Single substitutions in a minibinder against a YlbF family regulator

The target was a YlbF family regulator from a Clostridiales bacterium.

Target sequence: MEIMQAAEQLGRAIKESELYRRFESAKSAYENDQTLMGYLGEYQADKKTLERAGQMEEVDTHLVDTLNERIDELYKLVTENPVYIEYVGAQEAVNRLMEEVNIKITHTITGRMPCSHGCADCASCHHEHE

Starting binder sequence: SLSDRLRSLLRLVDIASERHPGSERAEELIERAWSLYEAYMSGSGEISEEEAEEALREILEELEEQ

Here is the predicted structure of the unmutated complex.
Amino acid sequence: MEIMQAAEQLGRAIKESELYRRFESAKSAYENDQTLMGYLGEYQADKKTLERAGQMEEVDTHLVDTLNERIDELYKLVTENPVYIEYVGAQEAVNRLMEEVNIKITHTITGRMPCSHGCADCASCHHEHE
Amino acid sequence: SLSDRLRSLLRLVDIASERHPGSERAEELIERAWSLYEAYMSGSGEISEEEAEEALREILEELEEQ
């Protein structure tokens, strides 16, 4: 089997996996949640307004306090939102899958695994795969 | 107080401008809004409370229409 053909088969397997389908669904829900997108936009705007407020010759402490309060509220509104939590969780699961794929490929090429098993096991496997 | 209304308007202007990334007009409106706010806060008497509020509302309306 040629390298690029094997890579294509791997890509299809990942795309068809439950983990990747979960990610696609979560990403779609995230991107289409207008309330959440609004909070993220508001959060970014308030961070810029806070920066501008801090650059004034005389700092308006009431403005700064109001901005910090809203920024904290928006952070909670975003990070506690179930759509956001699911999107981050699904993205993390795909990231872990990709790490596992890379570990499998590396192990097959070199005969080594990360030392999560102990060095004696790694040394054993090393001689058999050369 | 007026300060609270002006602060609220200024914040809303900044939020509205984020809907127009890279827009030169939005950048111009933001600069105008902050100049008005600075002029009022300086205490120079150049702009009244009512004038600043009305000008910020007009800026906000324009940003929201784009």
């Amino acid at each position: 089997m040629e390298i690029m053909q094997a890579a294509e088969q791997l890509g299809r397997a990942i795309k068809e996996s439950e983990l990747y389908r979960r990610f696609e669904s979560a990403k779609s829900a995230y991107e289409n949640d207008q309330t959440l997108m609004g909070y993220l936009g508001e959060y970014q705007a308030d961070k810029k307004t806070l920066e501008r407020a801090g650059q004034m010759e005389e700092v308006d402490t009431h403005l700064v306090d109001t901005l910090n309060e809203r920024i904290d509220e928006l952070y909670k509104l975003v990070t506690e939102n179930p759509v956001y939590i699911e999107y981050v969780g699904a993205q993390e699961a795909v990231n872990r899958l990709m790490e596992e794929v890379n570990i499998k490929i590396t192990h097959t090429i070199t005969g080594r695994m990360p030392c999560s098993h102990g060095c004696a096991d790694c040394a054993s496997c090393h001689h058999e795969h050369e | 107080s007026l300060s609270d209304r002006l602060r609220s308007l200024l914040r809303l202007v900044d939020i509205a401008s984020e809907r127009h990334p890279g827009s030169e007009r939005a950048e111009e409106l933001i600069e105008r809004a902050w100049s008005l706010y600075e002029a009022y806060m300086s205490g120079s008497g150049e702009i009244s409370e009512e004038e600043a509020e009305e000008a910020l509302r007009e800026i906000l309306e324009e940003l929201e229409e784009q």

All structures and changes in binding described here came from computation, and none was measured.

1. D14L replaced an aspartate in binder helix 1 that lay against target Thr49, hydrogen-bonded to it and formed a salt bridge with target Arg52. The predicted grip on the target tightened, and the variant became the baseline. Leu14 kept only the packing against Thr49, while binder Glu31 took over the pairing with Arg52. A negative charge at position 14 was therefore probably unnecessary, and possibly unfavorable.

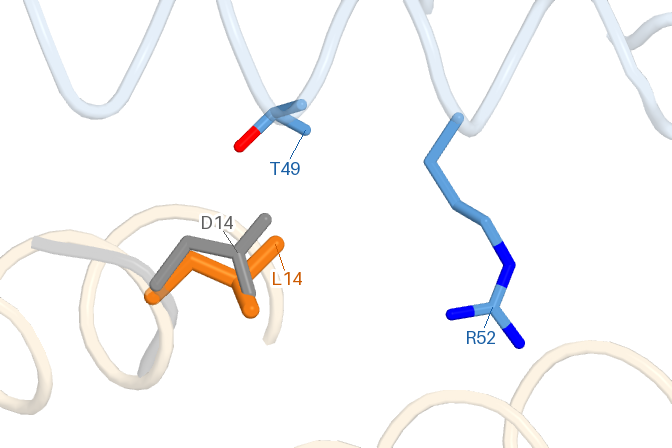
D14L is shown with the old side chain in gray, the new one in orange, and target Thr49 and Arg52 in blue. In every panel, a dashed line is a polar contact in that particular model; only those that persist from model to model count as bonds in the text.

2. R7V removed a helix 1 arginine that paired with target Asp60 and rested against target His62 and Leu63. The modelled grip was about the same, and the baseline stood. Val7 touched target Leu63 and Thr66, and other contacts shifted: binder Leu10 reached Leu63, binder Leu14 moved from target Thr49 to Ala45 and Lys48, and binder Trp34 and Tyr37 left target Thr49 and Met56, respectively. This repacking may have offset the lost salt bridge.

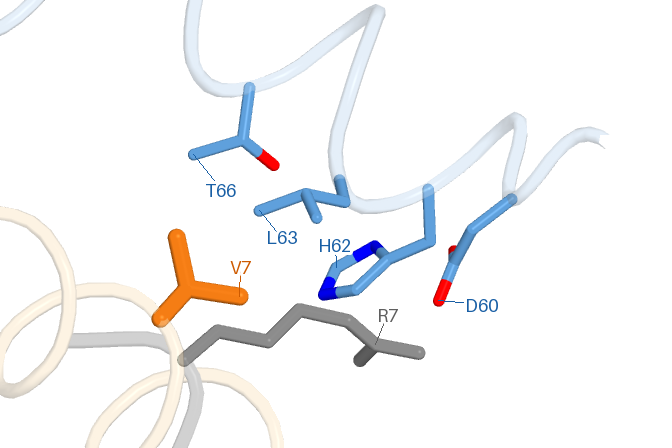
R7V is shown with target Asp60, His62, Leu63 and Thr66.

3. S17G changed a helix 1 serine that had no lasting contact with the target. Predicted binding went up, and the substitution was kept. Gly17 made no stable contact either, so the contacts did not explain the gain, which was unusual given that glycine tends to destabilize helices.

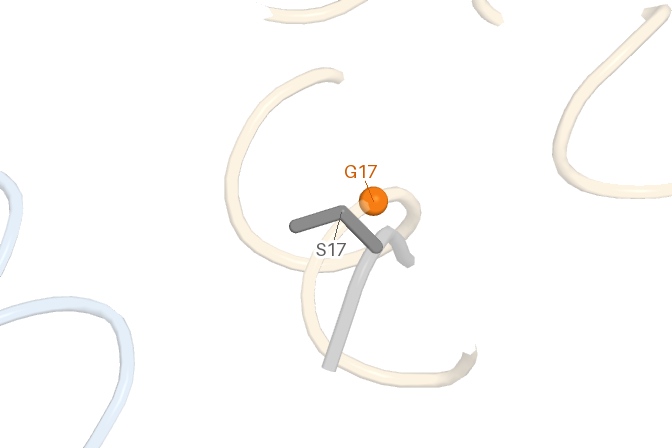
S17G is shown with no target residue near enough to draw.

4. R11Y exchanged a helix 1 arginine that formed salt bridges with target Glu42 and Asp46 and lay against target Leu67 and the like-charged Arg70. The variant was predicted to be a far worse binder and was discarded. It could not be placed reliably on the target. Losing the charge that matched two carboxylates probably outweighed any relief of repulsion from Arg70.

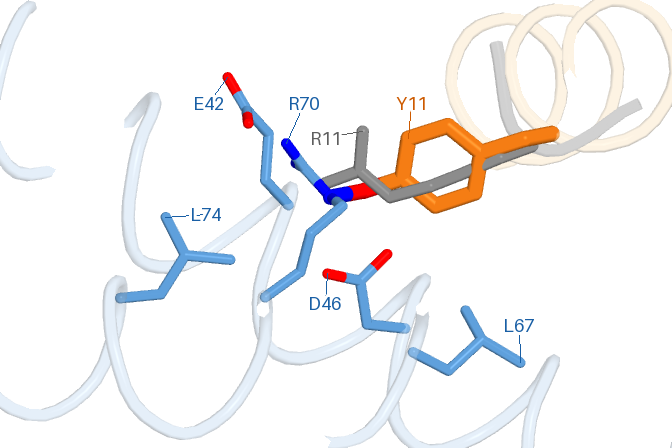
R11Y is shown with target Glu42, Asp46, Leu67, Arg70 and Leu74.

5. E38R reversed the charge of a helix 2 glutamate that only grazed target Met56. The computed interface was about as good as that of the baseline, which was retained. Arg38 packed against Met56 but approached the positive target Arg52, and binder Arg7 lost its packing against target Asp60. These gains and costs may have cancelled.

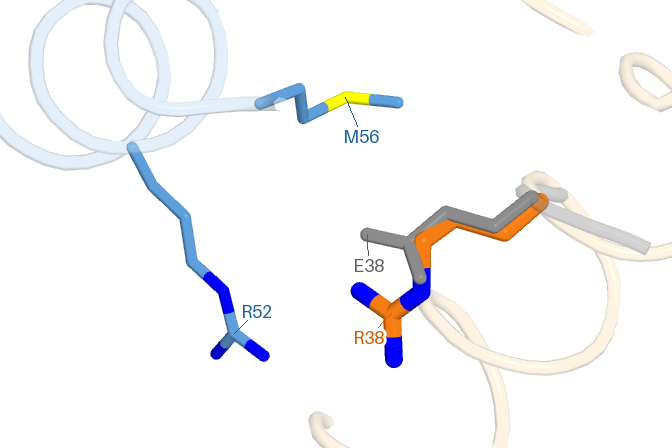
E38R is shown beside target Arg52 and Met56.

6. R7L put leucine in place of binder Arg7, which contacted target Asp60, His62 and Leu63 and formed a salt bridge with the aspartate. The predicted grip loosened greatly, and arginine was kept. No dependable binding arrangement emerged. Leucine could not pair with Asp60, but neither could the tolerated valine, so side-chain shape or the intervening S17G substitution may also have mattered.

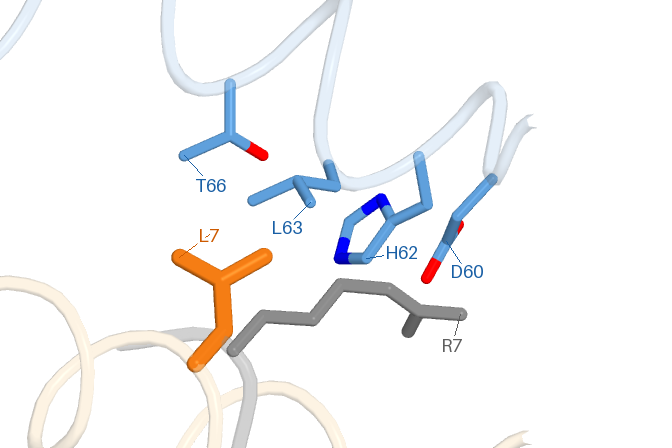
R7L is shown with target Asp60, His62, Leu63 and Thr66.

7. R7M replaced the same arginine, the partner of target Asp60, with a flexible, uncharged side chain. This substitution was predicted to weaken binding severely and was not adopted. Met7 touched target His62, Leu63 and Thr66, but the salt bridge was gone and binder Tyr37 lost contact with target Met56. Without the wider repacking seen with valine, these contacts apparently could not make up for the charge.

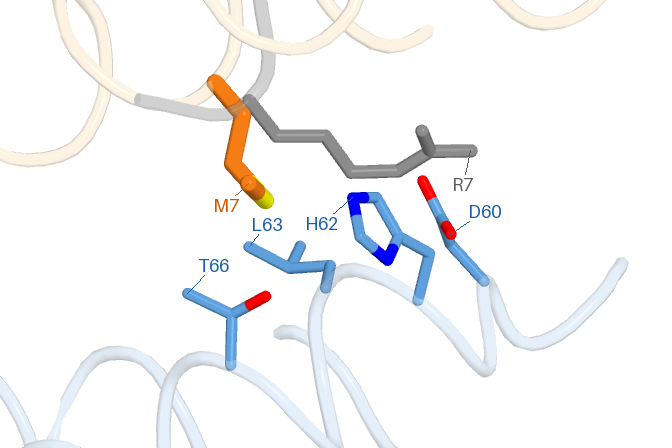
R7M is shown among target Asp60, His62, Leu63 and Thr66.

8. Y37E altered a helix 2 tyrosine that lay against target Met56 and Leu63 and hydrogen-bonded to target Asp60. Predicted binding fell sharply, and the baseline stood. The variant's position on the target was uncertain. Glutamate probably failed on two counts, removing a ring from a hydrophobic patch and bringing a negative charge toward Asp60.

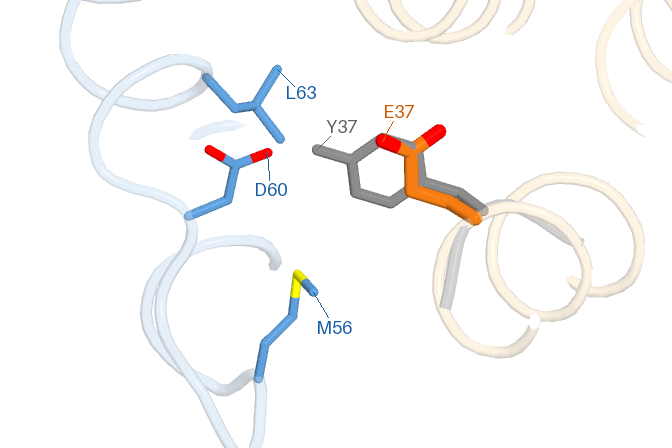
Y37E is laid onto the earlier design's pose, with target Met56, Asp60 and Leu63.

9. W34Y installed a smaller aromatic residue where the helix 2 tryptophan contacted target Thr49, Arg52 and Ala53. The result was expected to be a much poorer binder and was set aside. Modelling gave no trustworthy complex, suggesting that tyrosine could not cover this surface as the broader indole ring did.

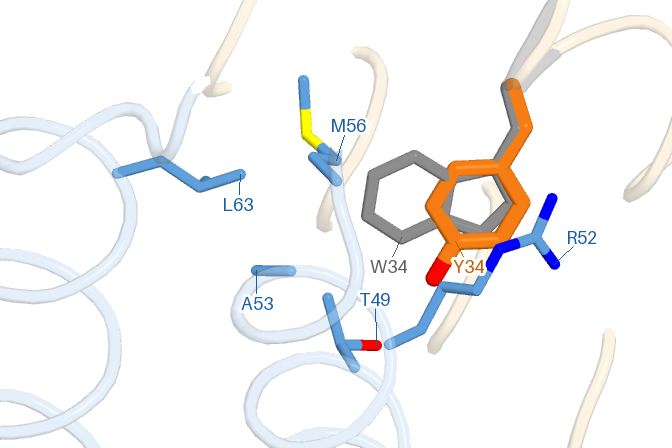
W34Y is laid onto the earlier design's pose, with target Thr49, Arg52, Ala53, Met56 and Leu63.

10. R11E reversed the charge of binder Arg11, which bridged target Glu42 and Asp46 alongside Leu67 and Arg70. The predicted interface was far worse than that of the baseline, so arginine remained. No well-defined binding mode was found. A glutamate here would be expected to repel both acidic partners, at a cost that any attraction to Arg70 apparently did not cover.

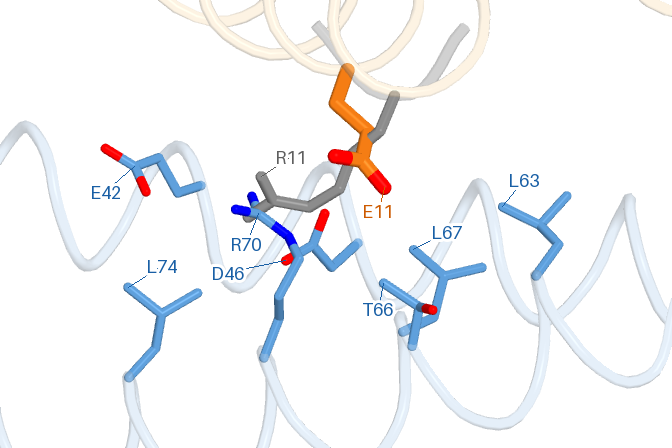
R11E is shown with target residues including Glu42, Asp46, Leu67 and Arg70.

11. L14S placed a small polar residue where binder Leu14 rested against target Thr49. The modelled grip tightened, and serine entered the baseline. Ser14 hydrogen-bonded to Thr49 and to the backbone of target Ala45, while binder Glu38 gained packing against target Met56. Serine plausibly combined the advantages of its predecessors, being uncharged like leucine yet able to form hydrogen bonds like aspartate.

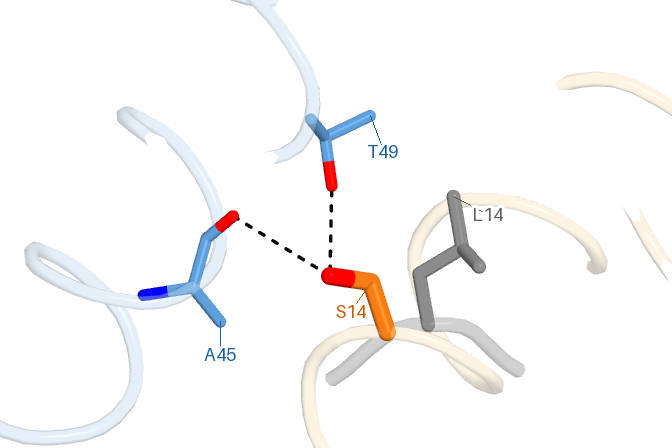
L14S is shown beside target Ala45 and Thr49.

12. L36V shortened a helix 2 leucine that made no persistent contact with the target. This substitution left predicted binding essentially as it was and was not carried forward. Val36 likewise stayed out of the interface, which probably explained the tolerance.

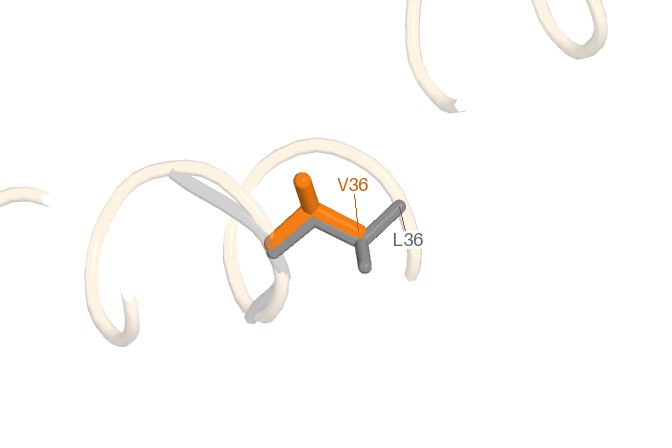
L36V is shown with no target residue within drawing range.

13. S42D added a negative charge at a helix 2 serine with no regular partner on the target. Computed binding was roughly flat, and the baseline was unchanged. Asp42 found no partner either, so its charge presumably had little to act on.

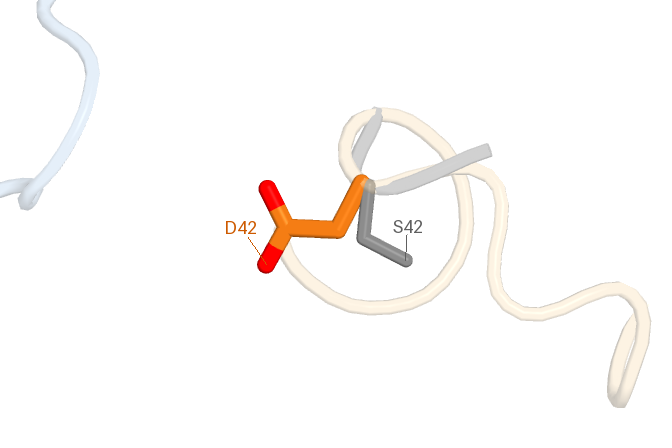
S42D is shown without target residues, none being close enough.

14. R11A truncated binder Arg11, which paired with target Glu42 and Asp46 and also touched target Leu67 and Arg70. The variant was predicted to be a far weaker binder and was dropped. Ala11 only brushed Asp46, Leu67 and Arg70. Elsewhere, binder Asp4 and Ser14 lost hydrogen bonds to target His62 and the Ala45 backbone, respectively, and binder Arg7 lost packing against target Asp60. Since small, aromatic and acidic replacements all fared badly, the likely common cause was the loss of arginine's charge and reach.

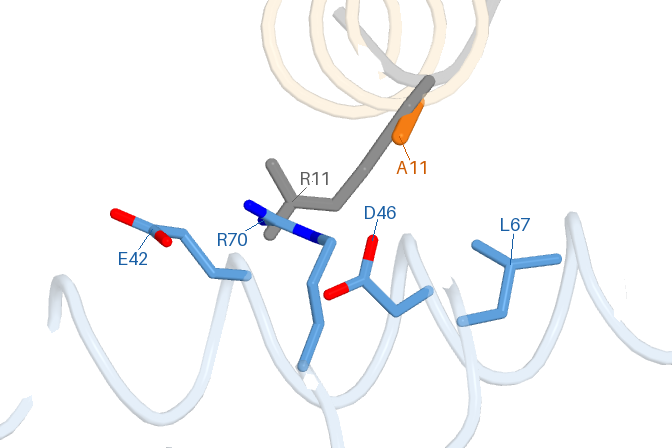
R11A is shown with target Glu42, Asp46, Leu67 and Arg70.

15. W34A removed the rings of binder Trp34, which in this baseline spanned target Thr49, Arg52, Ala53, Met56 and Leu63. The computed interface was much poorer than that of the baseline, and tryptophan stayed. The variant had no convincing placement on the target. Together with the tyrosine result, this suggested that the site depended on a large, mostly nonpolar side chain.

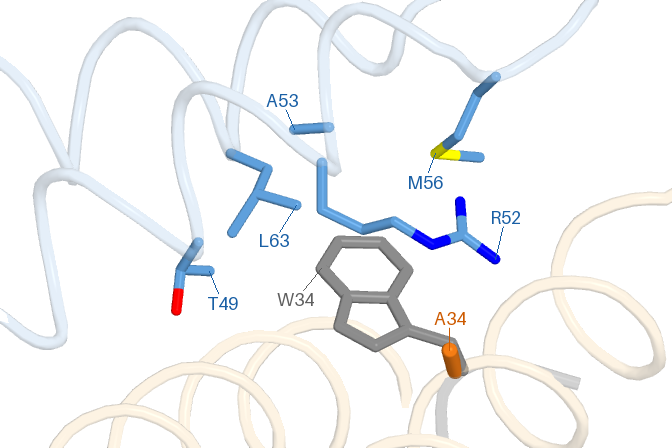
W34A is laid onto the earlier design's pose, with target Thr49, Arg52, Ala53, Met56 and Leu63.

16. R57E reversed the charge of a helix 3 arginine that had no sustained contact with the target. The predicted grip became firmer, and the substitution joined the baseline. Glu57 also lay outside the interface. Binder Ser14 gained packing against target Ala45, whereas binder Arg7 lost packing against target Asp60 and binder Arg11 against target Asp46 and Arg70, although their salt bridges survived. These shifts did not clearly account for the gain; an effect on the binder's net charge or fold was possible.

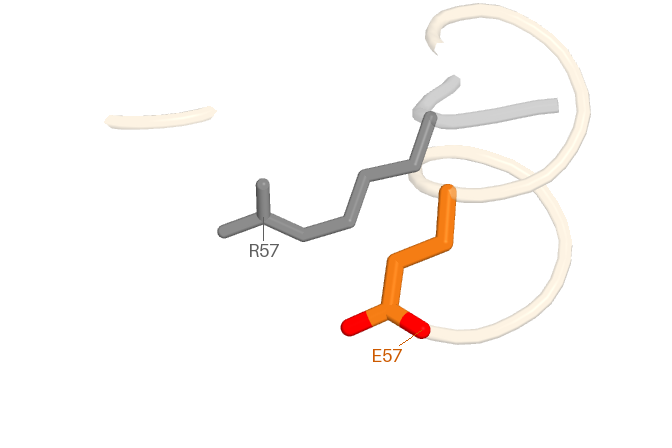
R57E is shown with the old binder laid onto the new pose and no target residue near enough to draw.

17. E18W replaced a helix 1 glutamate that touched target Gln44, Ala45 and Lys48 and formed a salt bridge with the lysine. This substitution was predicted to weaken binding and was rejected. Trp18 lay against Ala45 and Lys48, and binder Ser14 lost its packing against Ala45. Binder Arg11 regained packing against target Asp46 and Arg70, as did binder Trp34 against target Thr49, but this apparently did not compensate for the missing charge pair.

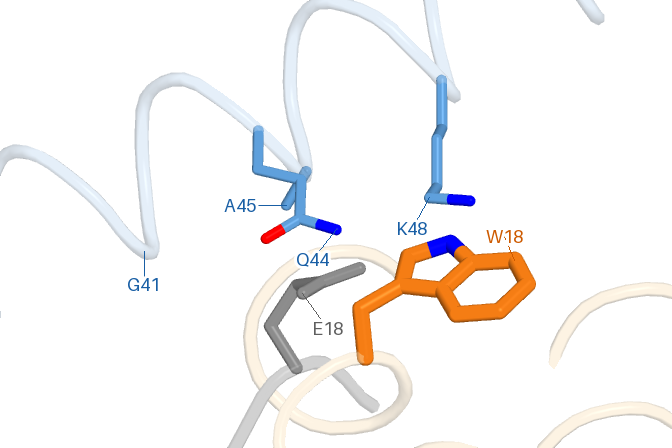
E18W is shown with target Gly41, Gln44, Ala45 and Lys48.

18. E38Y introduced an aromatic ring at binder Glu38, which made only glancing contact with target Met56. The modelled interface was about equal to that of the baseline, and glutamate was kept. Tyr38 packed against Met56, as arginine had, suggesting that extra contact at this edge was worth little.

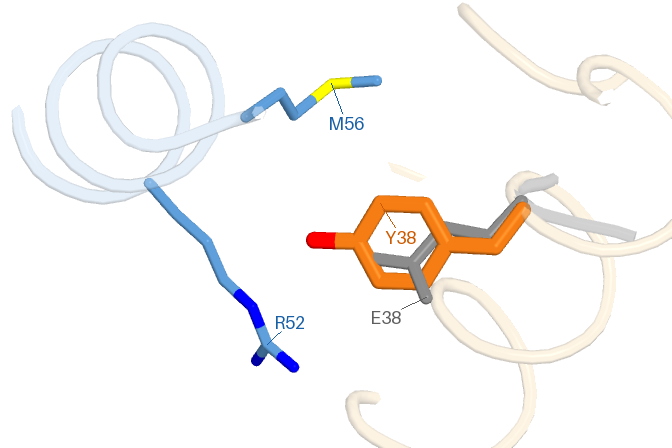
E38Y is shown beside target Arg52 and Met56.

The best design was that of trial 16, which carried D14S (reached through leucine), S17G and R57E. It was predicted to bind far better than the starting design, and its interface was modelled with confidence.

Final binder sequence: SLSDRLRSLLRLVSIAGERHPGSERAEELIERAWSLYEAYMSGSGEISEEEAEEALEEILEELEEQ

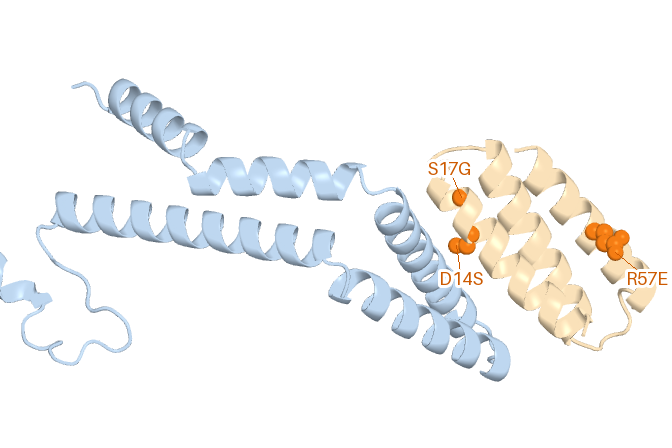
The final complex is shown with the target in pale blue, the binder in pale orange and the side chains that differ from the start as orange spheres.

On binder helix 1, the predictions favored side chains that complemented the target's charges: Arg11 for Glu42 and Asp46, Glu18 for Lys48, and Arg7 for Asp60. Valine was tolerated at position 7 in an earlier baseline, but brought no gain. Position 14 did best with a small, neutral side chain that hydrogen-bonded to target Thr49 and the Ala45 backbone. On helix 2, the predictions favored aromatic residues, with Trp34 over target Arg52 and Ala53, and Tyr37 against target Met56 and hydrogen-bonded to Asp60. Binder Ile15, against target Glu42 and Ala45, and binder Glu31, paired with Arg52, completed the interface but were never varied.

Outside the interface, binder Gly17 and Glu57 were favored for unclear reasons, while the substitutions tried at positions 36, 38 and 42 mattered little. The predictions argued against removing the positive charge at position 11, shrinking Trp34, making position 37 acidic, placing leucine or methionine at position 7, or trading the Glu18 salt bridge for aromatic bulk.